# A nanobody against the UPF0102 protein EV698_0134

The target, UPF0102 protein EV698_0134 from Pseudomonadota: MSQTSQDKGAAAEEDALRYLQREGLRLRARNFRIRRGEIDLIMEDSGEIVFVEVRARTPSRFGDGIDSITSAKKRRLIAAAKAWLQRQRNEPMTRFDVIAVTPGSHQVEWIRDAFHADE

The starting nanobody, numbered sequentially rather than by an antibody scheme: QVQLVESGGGLVQAGDSLRLSCAASGRTFSRYSYGWFRQALGKEREFVAVITGLLGNAYYTDSVKGRFTISRDNAKNTVYLQMNSLKPEDTAVYYCARLERGAYSYSTSPSDYDYWGQGTQVTVSS

A model of the two together, with the target as the first chain:
Amino acid sequence: MSQTSQDKGAAAEEDALRYLQREGLRLRARNFRIRRGEIDLIMEDSGEIVFVEVRARTPSRFGDGIDSITSAKKRRLIAAAKAWLQRQRNEPMTRFDVIAVTPGSHQVEWIRDAFHADE
Amino acid sequence: QVQLVESGGGLVQAGDSLRLSCAASGRTFSRYSYGWFRQALGKEREFVAVITGLLGNAYYTDSVKGRFTISRDNAKNTVYLQMNSLKPEDTAVYYCARLERGAYSYSTSPSDYDYWGQGTQVTVSS
Repeated sequence: MSQTSQDKGAAAEEDALRYLQREGLRLRARNFRIRRGEIDLIMEDSGEIVFVEVRARTPSRFGDGIDSITSAKKRRLIAAAKAWLQRQRNEPMTRFDVIAVTPGSHQVEWIRDAFHADE
Repeated sequence: QVQLVESGGGLVQAGDSLRLSCAASGRTFSRYSYGWFRQALGKEREFVAVITGLLGNAYYTDSVKGRFTISRDNAKNTVYLQMNSLKPEDTAVYYCARLERGAYSYSTSPSDYDYWGQGTQVTVSS
């Protein structure tokens, strides 16, 4: 009946995964973690590796509902991305995307190339 | 849109060193791999070196391994080619280029690069 925040996060991640798969991306890993970082989804898009952060859409005074990713969160994502890449046999091209999921509606906003490692 | 501007070329003697610089415009520098190519008179443009975006790994053509070092400074949006122990056969116009996005983070083929600088002449006298 009631859901924990983990259950709600898992539902949002599943919505994001289904959306990206419908867009033609292939799942490589999910919930990849190291001591200093984590990545919700790691996808492949025509050979490019896409590191995906899944977030709930947040209401804002401007109506878009998406907050900027903090510098601390970016550092954690980048650290995990580098760790994952170092385990690979090749060195693919990479990007960082954000999926914002509207709670309750399963609506997804896909922000390609949301940030860069040197931001 | 990206512009690439090479500098640091010149006339040197065999055994000398030179450092080439490539200044890149734009906000996406760290996302891309950048390469150096060279073209000697009467020859096709050939791959020299490439440095990858995220991990910063470097790859070289065999004839320059151990003598040339590619590096990048993301804070300055600049790629470098340190050329040591120069030989007359290193004489060429050197071009900086940005790798087009694709499956892999490096390529030795000029056709995979989408932006090119105008080049800088390196001449090594015997």

The site comprised a target helix bearing Ala81, Lys82, Leu85 and Gln86, a stretch running from loop into strand between Glu91 and Phe96, and a rim including Glu48, Asp113 and His116. All structures and binding changes here were computed, not observed. The starting nanobody, which the model could not place with confidence, was the first template, meaning the best design so far.

## CDR2 and CDR3

The set L54G+L55F+Y104H was predicted to underperform the template. It trimmed one CDR2 leucine, enlarged the other and replaced a CDR3 tyrosine. With neither design reliably docked, no contacts could explain the loss.

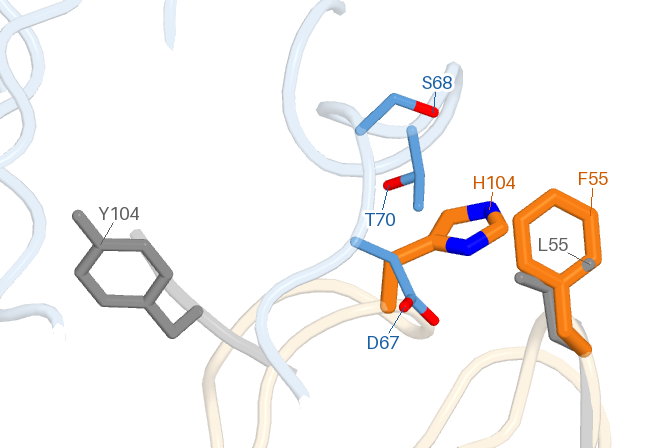
L55F and Y104H near target Asp67, Ser68 and Thr70, with the old binder laid onto the new pose, old side chains gray, new ones orange and target residues blue. These views use one predicted model apiece and draw its polar contacts as dashes; some don't hold up in repeat predictions, and the text doesn't count them.

The A103G+S105G variant was modelled as the stronger binder and became the template. A credible pose emerged, with the nanobody's Gly105 grazing target Glu91, Pro92 and Met93, while Gly103 made no lasting contact. The glycines may have let CDR3 bend and approach more closely, though their contributions could not be separated.

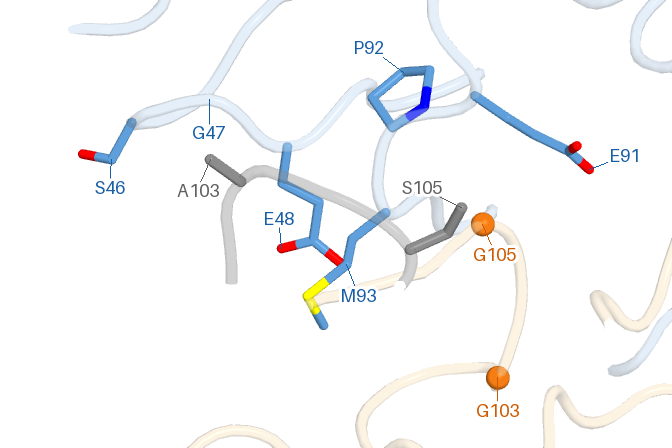
A103G and S105G beside target Ser46 to Glu48 and Glu91 to Met93.

Once N57T+Y104D+Y106R was introduced, predicted binding became far tighter, and all three mutations were carried forward. In CDR2, Thr57 kept the asparagine's hydrogen bond to target Glu91. In CDR3, Tyr104 had lain against target Thr94, Phe96 and Ala117, and Tyr106 against Glu91, each also making backbone hydrogen bonds. Their replacements only brushed the surface. But the pose shifted: the nanobody's Leu54 now met target Leu85, and its Arg31 formed a salt bridge with Asp113. The gain plausibly came from this reseating.

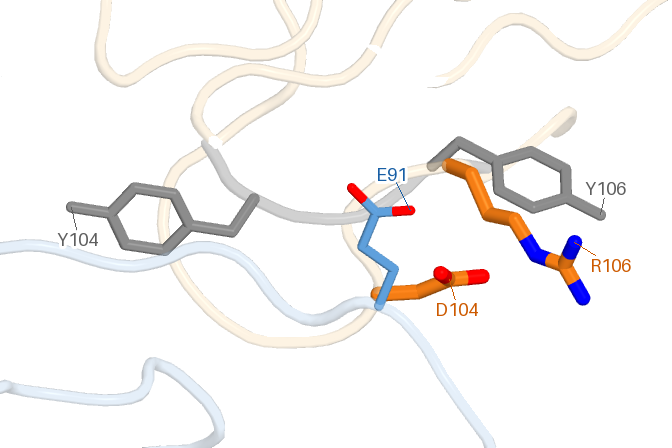
Y104D and Y106R near target Glu91, with the old binder laid onto the new pose.

## CDR1 and the rim

R31N roughly matched the template in predicted binding and was not retained. In CDR1, Asn31 kept the arginine's packing and hydrogen bond with target His116 but lost the salt bridge to Asp113. That ion pair apparently contributed little net benefit, as is common where water competes for the charges.

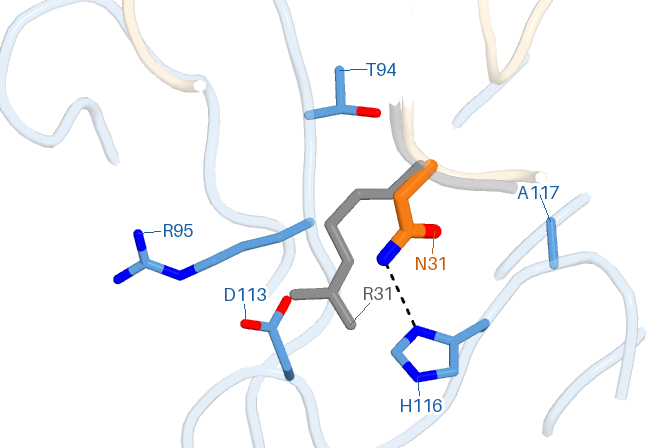
R31N among target Arg95, Asp113 and His116.

## Around Glu91 and Met93

The S33I+L55F+G103I variant was computed to be a far weaker binder, and no reliable pose remained. In the template, Ser33 had skimmed target Met93, Leu55 had nestled against Lys82, Leu85, Gln86 and Glu91, and Gly103 had hydrogen-bonded to Met93, backbone to backbone. Each mutation added bulk, so any could have crowded the interface.

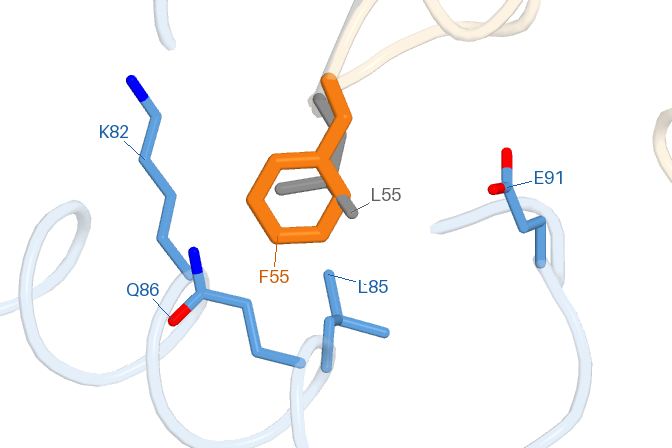
L55F beside target Lys82, Leu85, Gln86 and Glu91.

With T57S+G103I+D104Y, expected binding fell sharply and the docking again became uncertain. The nanobody's Thr57 had bonded to target Glu91, which serine could in principle still do, and Asp104 had made only glancing contact. G103I, shared with the previous variant, was a natural suspect, since a β-branched residue restricts the backbone, but it was never tested alone.

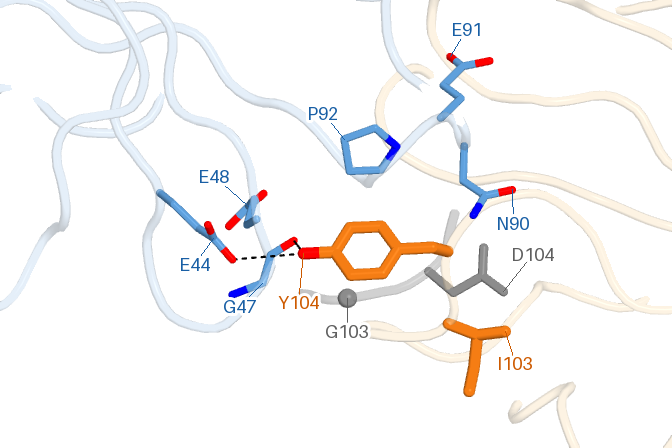
G103I and D104Y near target Gly47, Glu48 and Asn90 to Pro92.

The pair Y32W+G102D fell far short of the template in the predictions. In CDR1, Trp32 rested on target Met93 as the tyrosine had. In CDR3, Gly102 had lightly touched Ser46, Gly47, Glu48 and Met93, whereas Asp102 reached only Ser46. The nanobody's Arg31 swung from Asp113 and His116 toward Glu48 and Arg95, and its Arg101 lost a salt bridge to Asp113. A carboxylate near target Glu48 may have been unwelcome, though the larger ring could also have contributed.

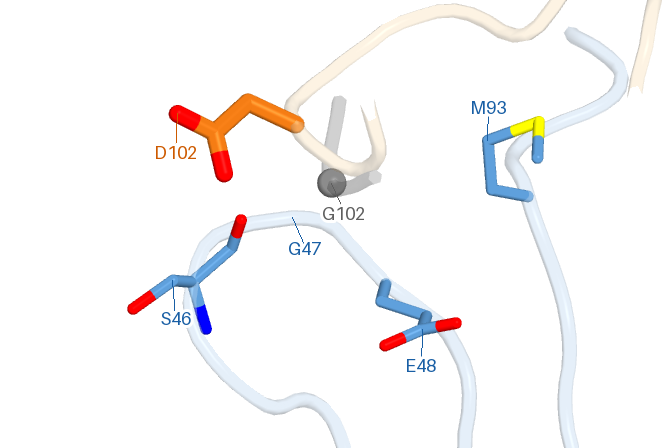
G102D near target Ser46, Gly47, Glu48 and Met93.

The Y32P+G102Y+G105I variant was modelled as much the weaker binder and could not be placed with confidence. Proline removed the nanobody ring that had lain on target Met93, tyrosine put bulk where Gly102 had skirted the surface, and isoleucine replaced Gly105, whose backbone had bonded to that of Glu91. Lost packing and a stiffer CDR3 were both plausible causes.

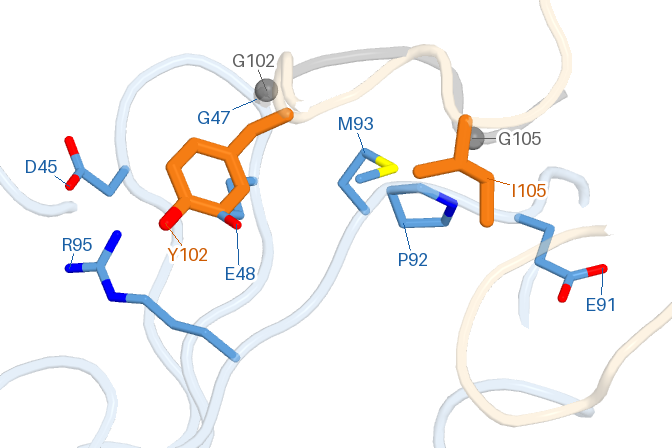
G102Y and G105I near target Glu48 and Glu91 to Met93, with the variant laid onto the earlier design's pose.

## The hydrophobic patch

After T28E+L54F, the nanobody was predicted to bind far more weakly. In CDR1, Glu28 gave up the threonine's packing on target His116. Leu54 had sat among target Ala81, Lys82, Leu85 and Thr94, and phenylalanine reached on to Ile78, Phe96 and Ala117 but left Thr94. Its neighbor Leu55 gained a hydrogen bond to Glu91 while coming off Gln86. The ring may have displaced CDR2, although the lost His116 contact could equally have mattered.

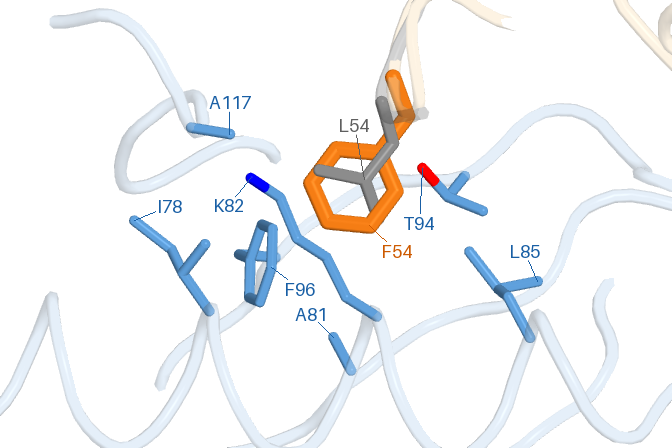
L54F among target Ile78, Ala81, Lys82, Leu85, Thr94, Phe96 and Ala117.

## The CDR3 aspartates

D104N underperformed the template in the calculations. Both side chains merely grazed target Glu91 and Met93, so local contacts did not explain it. Elsewhere, the nanobody's Arg27 gained a salt bridge to target Glu119, Arg31 moved from His116 toward Arg95, and Arg101 lost its pairing with Asp113. The charge at 104 may have helped indirectly, by organizing the loop.

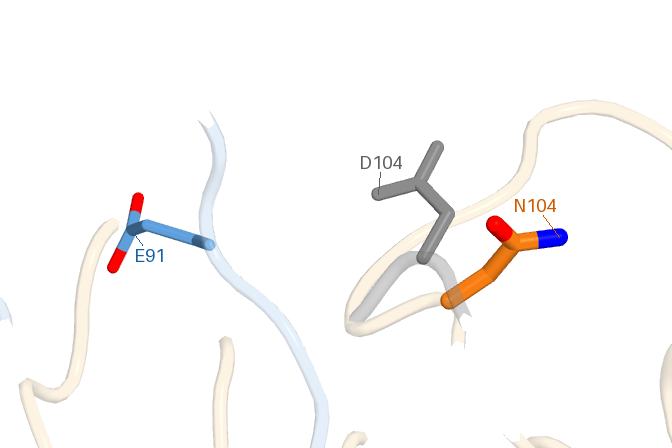
D104N near target Glu91.

The D114G variant came out as the stronger predicted binder and became the template. Neither residue at this CDR3 position held a contact with the target, so the effect was presumably indirect. The nanobody's Arg101 lost a salt bridge to target Glu48 but also escaped the like charge of Arg95. Arg31 took over both relationships and left His116. Similar Arg31 movements had accompanied losses, so they alone could not explain the gain.

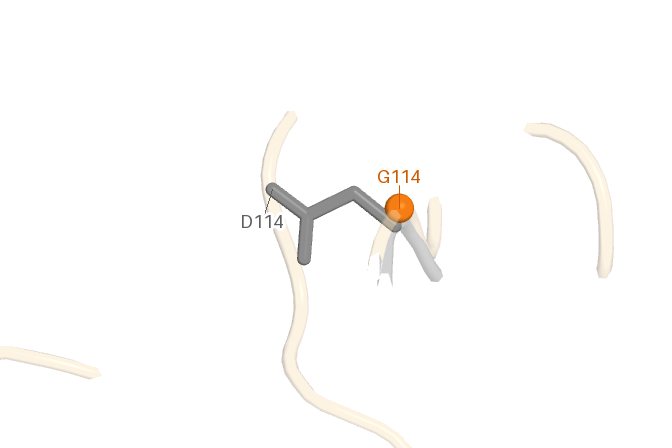
D114G, with no target residue close enough to be drawn.

## Across the rim, strand and helix

Introducing R31Y+G102R made for a far weaker binder in the model. The nanobody's Tyr31 lay against target Arg95 and His116 and hydrogen-bonded to Asp113, but forfeited the salt bridges to Glu48 and Asp113. Arg102 preserved the backbone bond to Met93 that Gly102 made in this template, and added packing on Glu48 and Met93. Leu54, however, slipped off target Thr94, suggesting that the new side chains disturbed the seating.

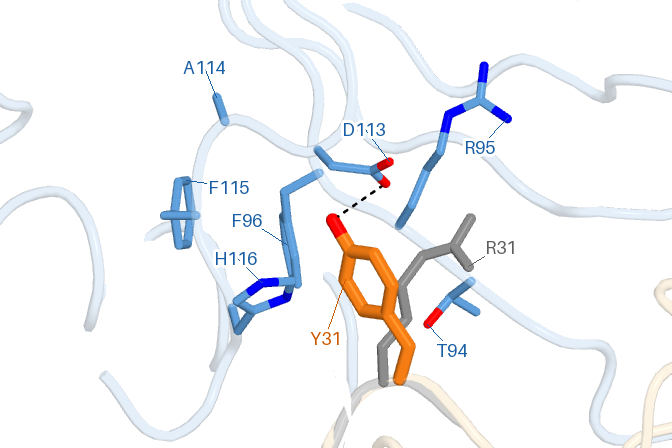
R31Y beside target Arg95, Asp113 and His116.

The combination S30Y+L54F+G102R was predicted to trail the template. In CDR1, Ser30 had only skimmed the rim, whereas Tyr30 bonded to target Asp113 and leaned on His116. Arg102 formed a salt bridge with Glu48, and Phe54 again reached Ile78 and Ala117 at the expense of Thr94. Meanwhile the nanobody's Thr28 left His116, Arg31 stopped packing on Asp113, and Leu55 once more left Gln86. The new contacts seemed not to repay the disruption.

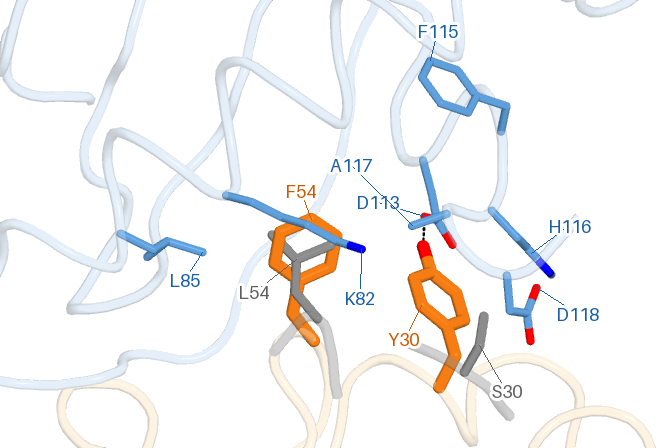
S30Y and L54F near target Lys82, Leu85, Asp113, His116 and Ala117.

The L54N+G103L variant was expected to bind much more weakly and had no trustworthy pose. Leu54 had occupied the patch formed by target Ala81, Lys82, Leu85, Thr94 and Phe96, a poor setting for a polar amide. Gly103 had passed close to Ser46, Gly47, Glu48 and Pro92, where leucine might not fit. Either could have been responsible.

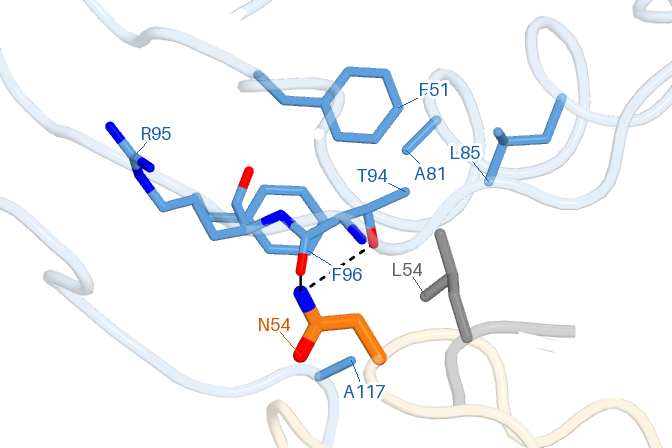
L54N among target Phe51, Ala81, Leu85, Thr94 and Phe96.

Once L55Q+L99V+G102I was in place, computed binding dropped steeply and the pose became unreliable. Glutamine made the nanobody's helix contact at 55 polar, valine shortened a CDR3 side chain that had packed on target Met93, and isoleucine added branching where the Gly102 backbone had bonded to Met93. Their effects could not be disentangled.

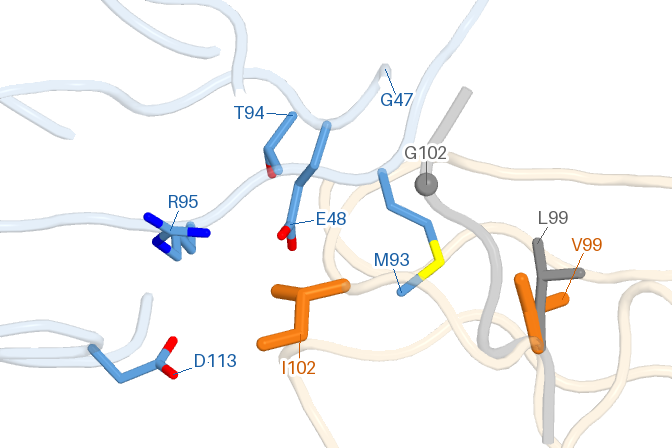
L99V and G102I near target Glu48, Met93 and Arg95, with the variant laid onto the earlier design's pose.

## What the target wants

The best design carried N57T+A103G+Y104D+S105G+Y106R+D114G. It had a confidently modelled interface and was predicted to bind far better than the start.

Its sequence: QVQLVESGGGLVQAGDSLRLSCAASGRTFSRYSYGWFRQALGKEREFVAVITGLLGTAYYTDSVKGRFTISRDNAKNTVYLQMNSLKPEDTAVYYCARLERGGDGRSTSPSDYGYWGQGTQVTVSS

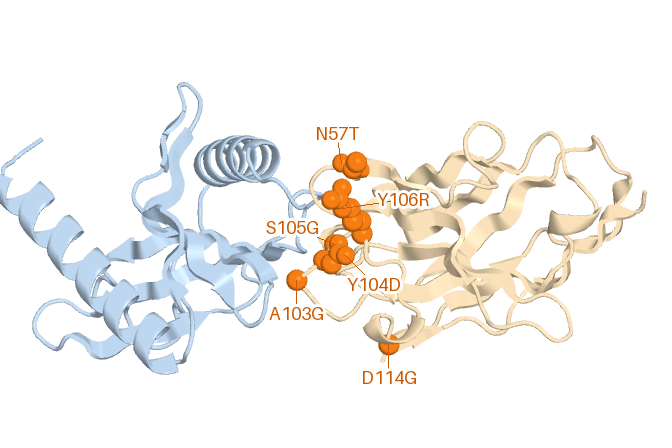
The final complex, with the target pale blue, the binder pale orange and side chains differing from the start as orange spheres.

The predictions favored leucines at nanobody positions 54 and 55, covering the patch around target Leu85. Target Glu91 took hydrogen bonds from the polar side chains of Thr52, Thr57 and Tyr59, while Met93 was packed by the nanobody's Tyr32 and Leu99. CDR3 fared best with glycines at 102, 103 and 105, the outer two pairing through their backbones with target Met93 and Glu91. Away from close contact, aspartate beat asparagine at 104 and glycine beat aspartate at 114. At the rim, Thr28 rested on target His116 and Arg31 bridged Glu48 and Asp113, though asparagine at 31 had done about as well in an earlier template.

The predictions argued against adding side chains at the glycines of 102, 103 and 105, and against aromatic or polar replacements for the two leucines, although these were only tested alongside other mutations. They favored preserving the fit of the loops over adding bulk to gain contacts.